Shaping a minibinder for a Cyanobium nucleotidyltransferase family protein

How does a small protein cover a surface that is partly oily and partly charged? This site, on a nucleotidyltransferase family protein from an unclassified Cyanobium, mixes leucines, valines and tryptophans with aspartates, arginines and loop backbone. A binder has to shield the nonpolar groups from water while leaving the polar ones either solvated or paired.

The target sequence is: MNIPAQPQVQCIWLFGSRAMGREQPGSDLDLCLEAPQLNHSDRLRLMNAVDDLCLPWQVDLVLRHELPAELEEHVQRMGRCLWTKP

The starting binder, 94 residues long, is: MSRLELARRSRNPEGFQYLRREFRKYRERGESISSVQRSLRALYREEDGNVYVKIEDSDEEYKIDKEIADEFMEQFAKFYEDPEAVVDVIAELL

Folding the sequences together gives this model.
């Protein structure tokens, strides 16, 4: 099967308090997108689209390649891959 | 009915956004799902296949098809008990 020329998202990592088991009842869902082809404007567009889904939890989306190296390392070490592109 | 189809209909922004804001108040307090659902259902009435959501401090109401409101409440309970399941819905946007 051929992969699209511009794959959007390869993996979605859970990170933050929920990945570390330190969440409070109202904690956000912190998600890191492994999406090297997406830029900051794409992230904002996705956040707006996710907000429109009317989900019960607040979802925070970040792009892995836009993270400072220390935070990216924390995602690598502490994150859990919840979804991988088929 | 798909999650994407429900989301498109949930984009009637005022009614569902209002319910979502009210839900967040109870979610942040750690309320049980049955308690949250009871509180949300107190915000609206059903009439002739529709749900009418009262707007605080206003004479207006949001009108939502009952089928859509029921599906919203069903998916709401699903994601409340398993927040990580929302990733599958987000992946459908991609």

Every structure and outcome here is a computer prediction, untested in the laboratory. Each round makes a substitution in the best binder so far, called the reference.

What does p.Ala91Ser do in the binder's fifth helix? It scores level with the reference. Serine rests against target Trp83 as alanine does, and binder Leu94 also reaches that ring, but neither brings an advantage. Alanine stays.

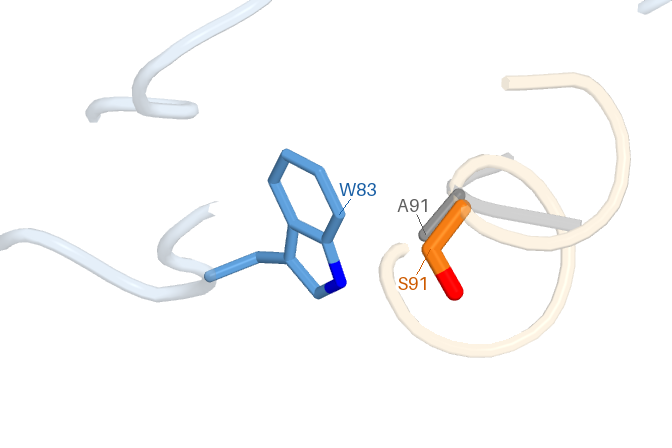
The p.Ala91Ser substitution beside target Trp83, with the old side chain gray, the new one orange and the target residue blue. These views use one predicted model apiece and draw its polar contacts as dashes; the text goes by what most predictions agree on, which may be fewer bonds.

How does p.Leu93Val fare in the same helix? The model finds it about as likely to bind. The shorter side chain keeps target Ala49 and trades Val50 for Leu53, which may amount to an even exchange of nonpolar surface. Leucine is retained.

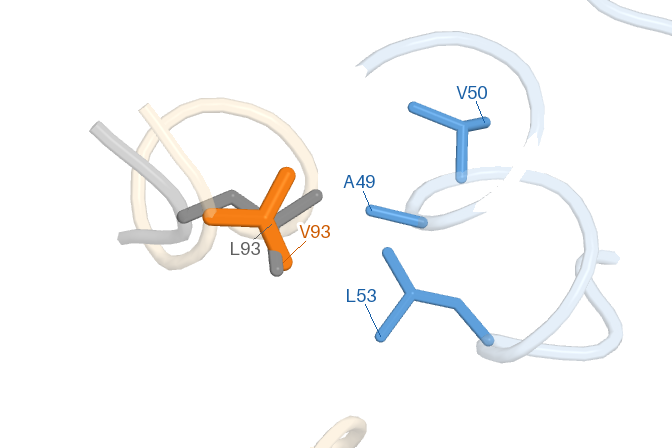
The p.Leu93Val substitution with target Ala49, Val50 and Leu53.

What follows from p.Phe72Leu in the fourth helix? It scores about the same and is set aside. Leucine loses the ring's contact with target Cys54. Elsewhere, binder Arg24 gains a salt bridge to target Asp28, while binder Arg27 hydrogen-bonds to the target's Pro25 backbone but approaches its like-charged Arg18. These shifts may cancel.

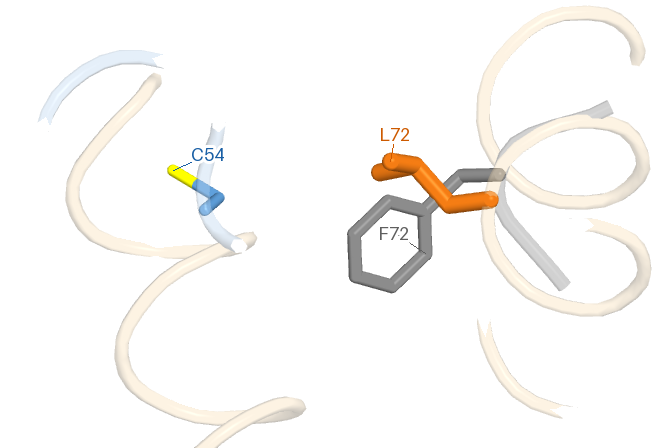
The p.Phe72Leu substitution beside target Cys54.

Does p.Arg11Asn, in a binder loop, change the prediction? It ties with the reference, so arginine remains. Arginine only grazes target Asp52 and asparagine makes no lasting contact, suggesting that this charge contributes little.

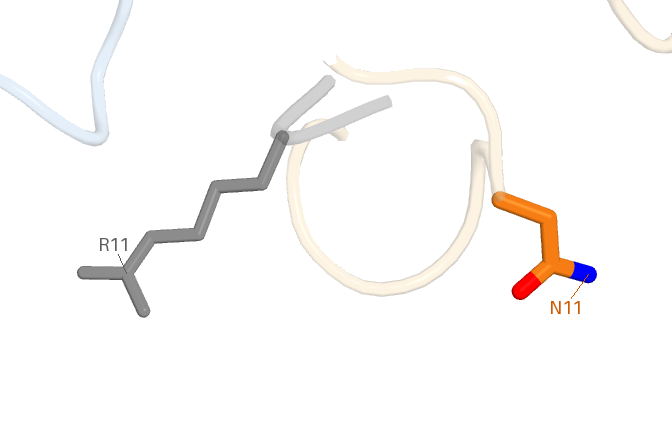
The p.Arg11Asn substitution, with the old binder overlaid on the new pose and no target residue near enough to draw.

What about p.Ala91Val in the fifth helix? By the model, binding is about equally likely. Valine still meets target Trp83, while binder Ile90 loses target Val50. The position appears to accept several small side chains, and alanine is kept.

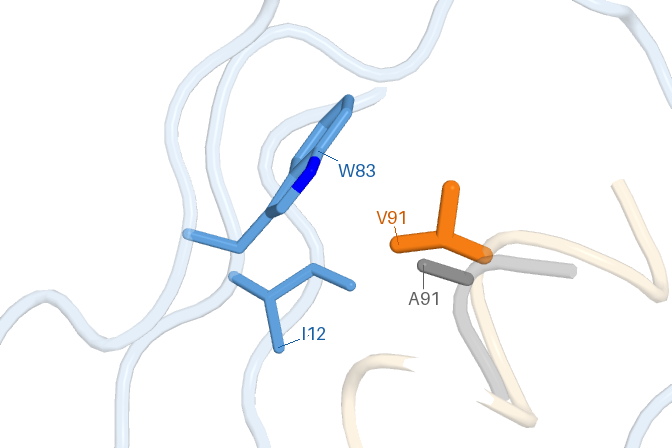
The p.Ala91Val substitution with target Ile12 and Trp83.

How does the first helix take p.Ser10Glu? The variant scores on a par with the reference, which stands. Neither side chain holds a contact with the target, so the added negative charge has no evident partner there.

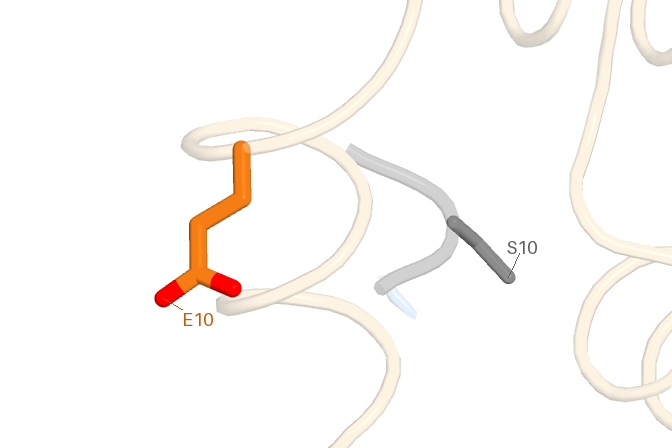
The p.Ser10Glu substitution, with the old binder superposed on the new pose and no target residue within drawing range.

What happens with p.Phe23Ile in the second helix? It scores much the same and is not adopted. Isoleucine preserves the packing against target Pro56, although binder Phe79 loses its own contact with that proline. An aliphatic side chain seems able to stand in for the ring.

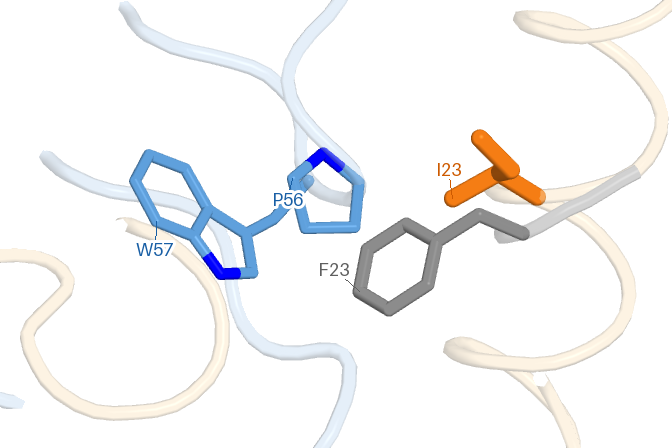
The p.Phe23Ile substitution with target Pro56 and Trp57.

What does the charge reversal p.Arg27Glu do in that helix? The result is another tie, and arginine stays. Glutamate gives up packing on target Pro56 and Trp57, along with a hydrogen bond to the Pro56 backbone, and lies against Pro25 instead. Binder Arg20 gains a hydrogen bond to the target's Trp57 backbone, which may compensate.

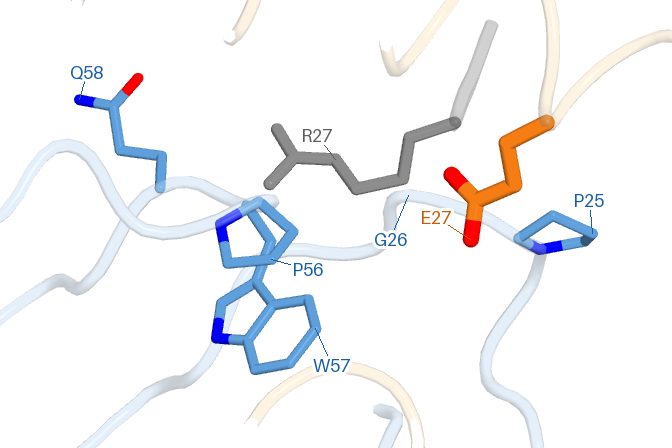
The p.Arg27Glu substitution with target Pro25, Gly26, Pro56, Trp57 and Gln58.

How does p.Phe76Tyr fare in the fourth helix? It scores even with the reference and is left behind. Both rings sit against target Pro56, and the added hydroxyl finds no new partner on the target.

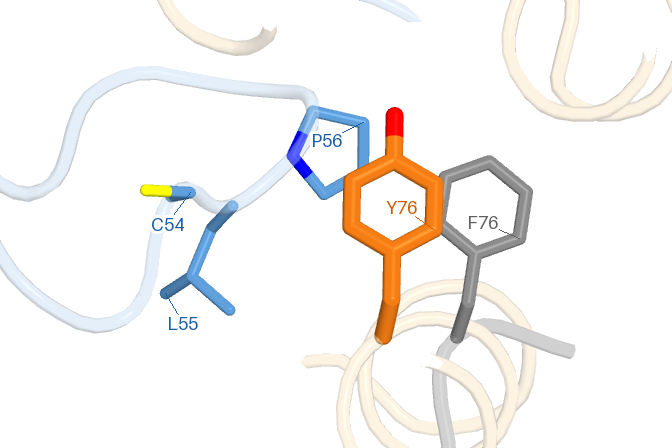
The p.Phe76Tyr substitution with target Cys54, Leu55 and Pro56.

And p.Phe72His, one turn earlier? The model rates it about as likely to bind. Phenylalanine's packing against target Cys54 gives way to glancing contacts with Asp52 and Cys54, while binder Ile90 picks up target Ile12. The smaller, more polar ring offers no net gain, so phenylalanine remains.

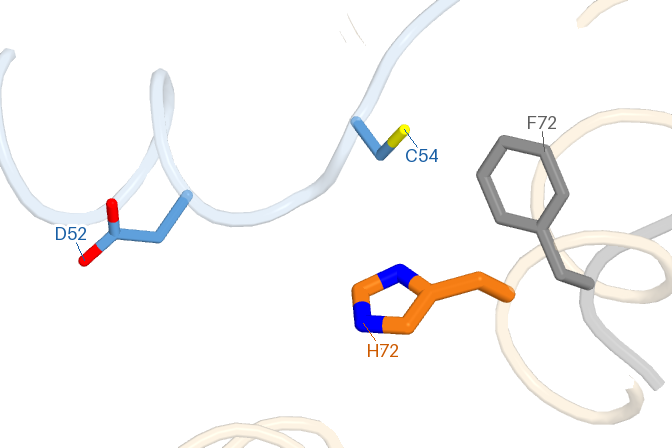
The p.Phe72His substitution with target Asp52 and Cys54.

What comes of p.Gln17Arg in the second helix? It scores above the reference and replaces it. Glutamine has no stable contact with the target, whereas arginine forms a salt bridge with target Asp52 and lies against Cys54. Its length and positive charge probably explain the gain, carrying a complementary group to the acidic end of the target's helix.

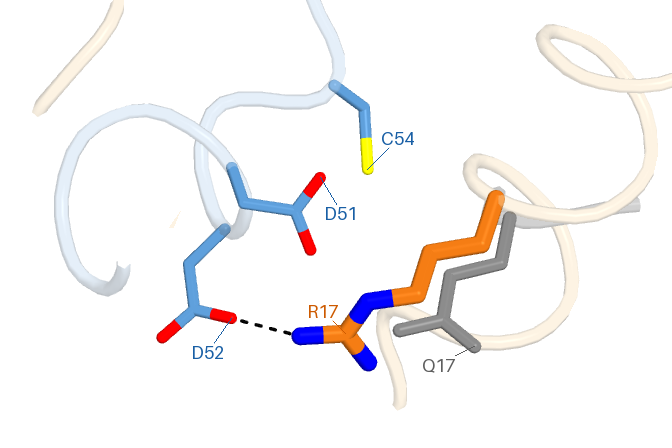
The p.Gln17Arg substitution with target Asp51, Asp52 and Cys54.

What does p.Glu28Leu do farther along the second helix? It matches the new reference and is not kept. Glutamate has no settled target contact, and leucine merely brushes target Pro25 and Gly26. Changes elsewhere are mixed: binder Leu93 gains target Leu46, for example, while binder Arg3 loses hydrogen bonds to the backbone of target Leu53 and Cys54.

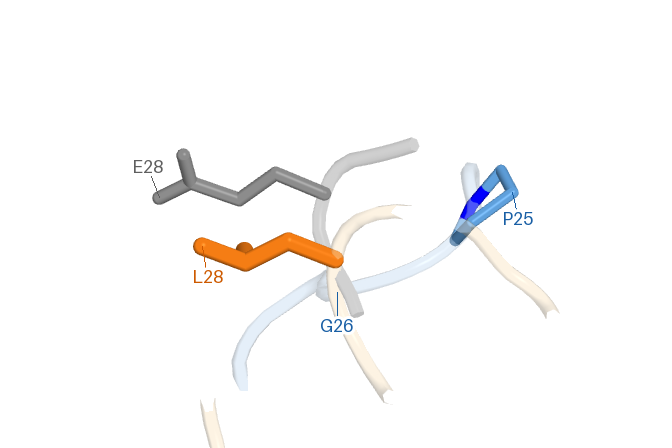
The p.Glu28Leu substitution with target Pro25 and Gly26.

How does the following loop take p.Gly30Asn? It scores about level, so glycine stays. Asparagine turns a faint touch on target Pro25 into fuller packing, and binder Arg27 moves its hydrogen bond from the backbone of target Pro56 to that of Gly26. Closer contact with this target loop seems to add little.

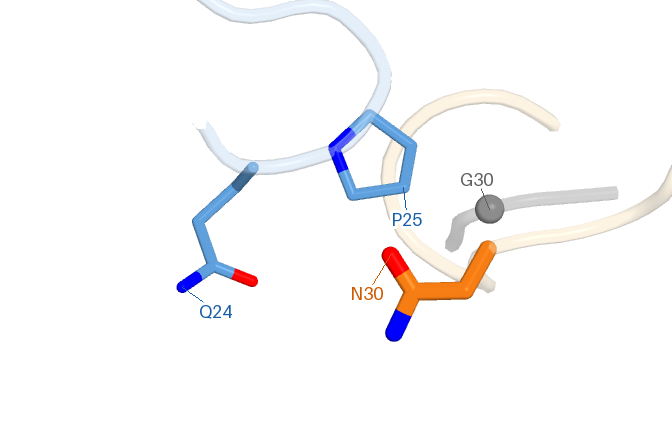
The p.Gly30Asn substitution with target Gln24 and Pro25.

What is the effect of p.Ala7Ile in the first helix? The design is more likely to bind, by the model, and becomes the reference. Alanine skims target Asp52 and Leu53, and isoleucine shows no consistent target contact in this round. These contacts do not explain the gain.

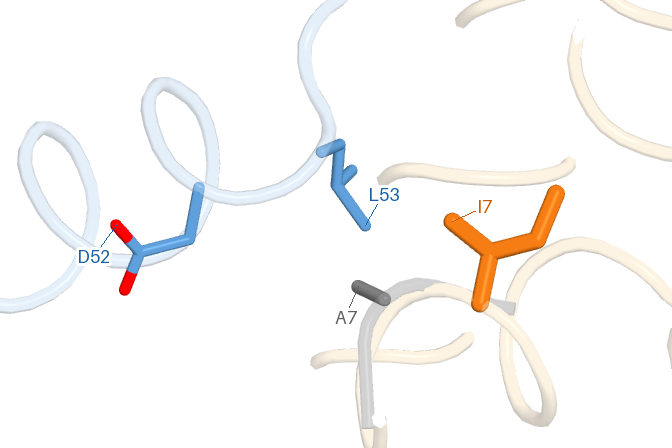
The p.Ala7Ile substitution with target Asp52 and Leu53.

How does p.Phe72Leu fare when repeated on this reference? It scores below and is dropped. Leucine again loses target Cys54, while binder Ile90 gains target Leu55. Since the same loss is tolerated earlier, the ring's value may depend on its surroundings, which now include binder Ile7 and Arg17.

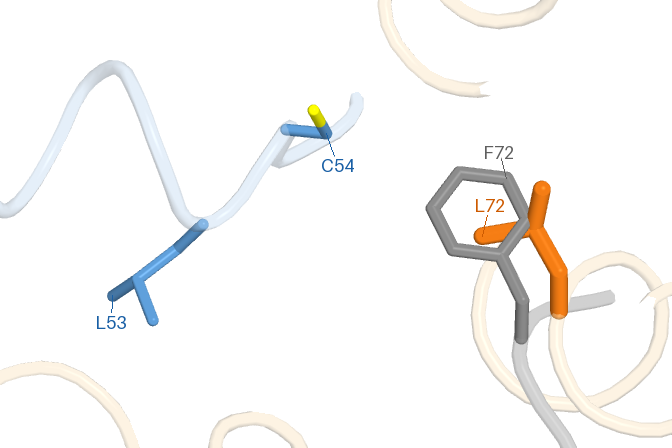
The p.Phe72Leu substitution with target Leu53 and Cys54.

What about p.Tyr26Leu in the second helix? By the model it is less likely to bind, and tyrosine stays. Neither residue steadily contacts the target, but neighboring binder Arg27 loses its packing on target Trp57, while binder Arg24 gains a hydrogen bond to that residue's backbone. Tyrosine may help position the helix from within the binder.

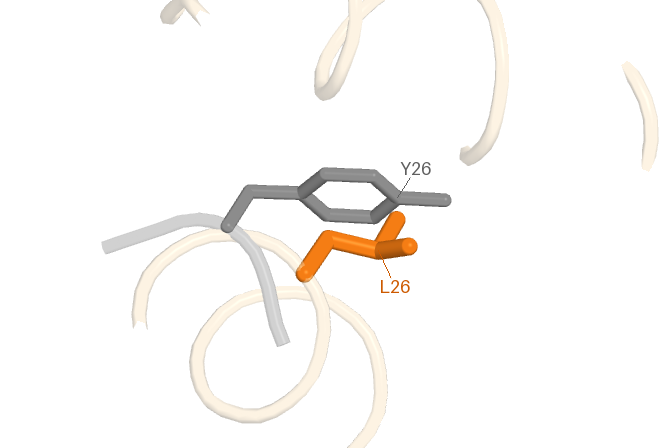
The p.Tyr26Leu substitution, with the old binder overlaid on the new pose and no target residue close enough to show.

What does p.Val89Ala do in the fifth helix? It scores above the reference and is carried forward. Valine presses on target Leu53, whereas alanine only lightly touches Leu53 and Leu55, and binder Leu93 now reaches target Leu53. Removing a branched side chain may let the helix settle, and alanine also favors helical structure more than valine does.

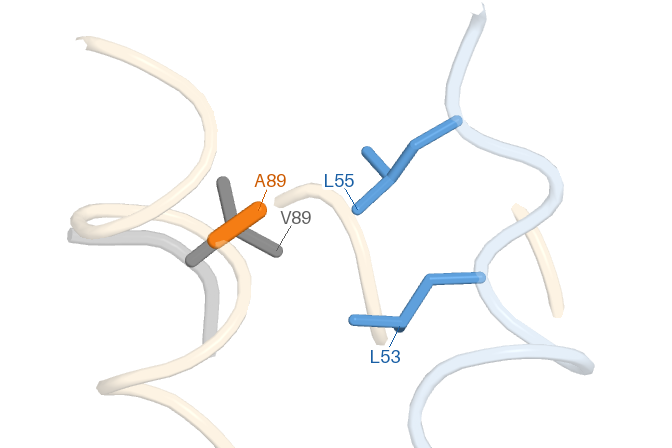
The p.Val89Ala substitution with target Leu53 and Leu55.

What happens with p.Pro83Phe, earlier in that helix? It scores below the reference, so proline is retained. Phenylalanine keeps target Trp57, loses Arg18 and adds Leu14, Leu29 and Leu82, while binder Glu84 loses target Leu14. Binder Arg24 also gains hydrogen bonds to the target backbone from Leu55 to Trp57. The cost despite these additions may reflect crowding or the loss of proline's rigidity.

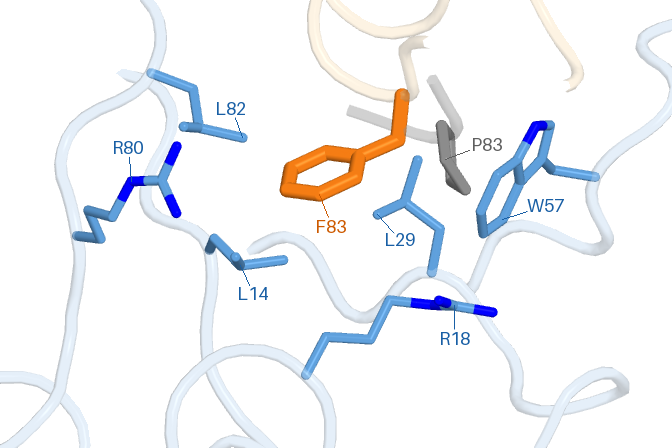
The p.Pro83Phe substitution with target Leu14, Arg18, Leu29, Trp57, Arg80 and Leu82.

The best design overall carries p.Ala7Ile/p.Gln17Arg/p.Val89Ala. It scores far above the starting binder, and its interface is predicted with confidence.

Its sequence is: MSRLELIRRSRNPEGFRYLRREFRKYRERGESISSVQRSLRALYREEDGNVYVKIEDSDEEYKIDKEIADEFMEQFAKFYEDPEAVVDAIAELL

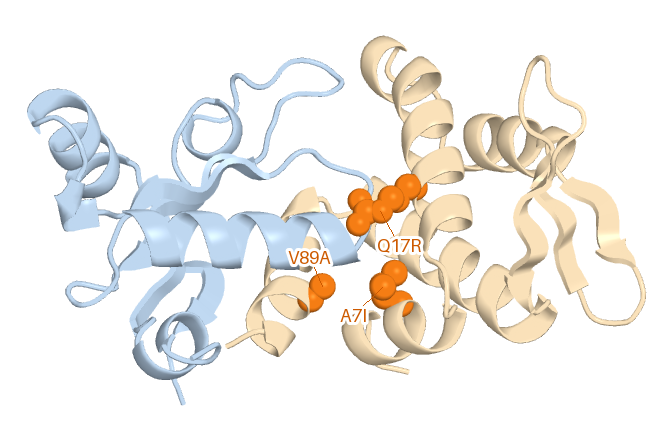
The final complex, with the target pale blue, the binder pale orange and the side chains changed by p.Ala7Ile/p.Gln17Arg/p.Val89Ala as orange spheres.

What, then, does this target want? The predictions favor a nonpolar face on the binder's fifth helix and tail. Binder Val86, Val87, Ile90, Leu93 and Leu94 cover a target patch that includes Ile12, Leu29, Leu31, Leu46, Val50 and Trp83, with binder Glu84 pairing with target Arg80 alongside. Alanine is preferred to valine at binder position 89, while position 91 accepts alanine, serine or valine.

The target's stretch from Asp51 to Trp57 carries much of the rest. The model favors long, positive side chains facing its aspartates, supplied by binder Arg17 and Arg20. Binder Phe23, Phe76 and Phe79 surround target Pro56, with isoleucine tolerated at 23 and tyrosine at 76. Isoleucine is favored at binder position 7, and in the final model it does lie against target Leu53 and Cys54.

The predictions argue against phenylalanine in place of binder Pro83, leucine in place of Tyr26 and, once Ile7 and Arg17 are present, leucine in place of Phe72. They show no reward for reaching toward target Pro25. Overall, they favor matched charge at the aspartates and nonpolar side chains sized to fit, with no assurance that extra contact helps.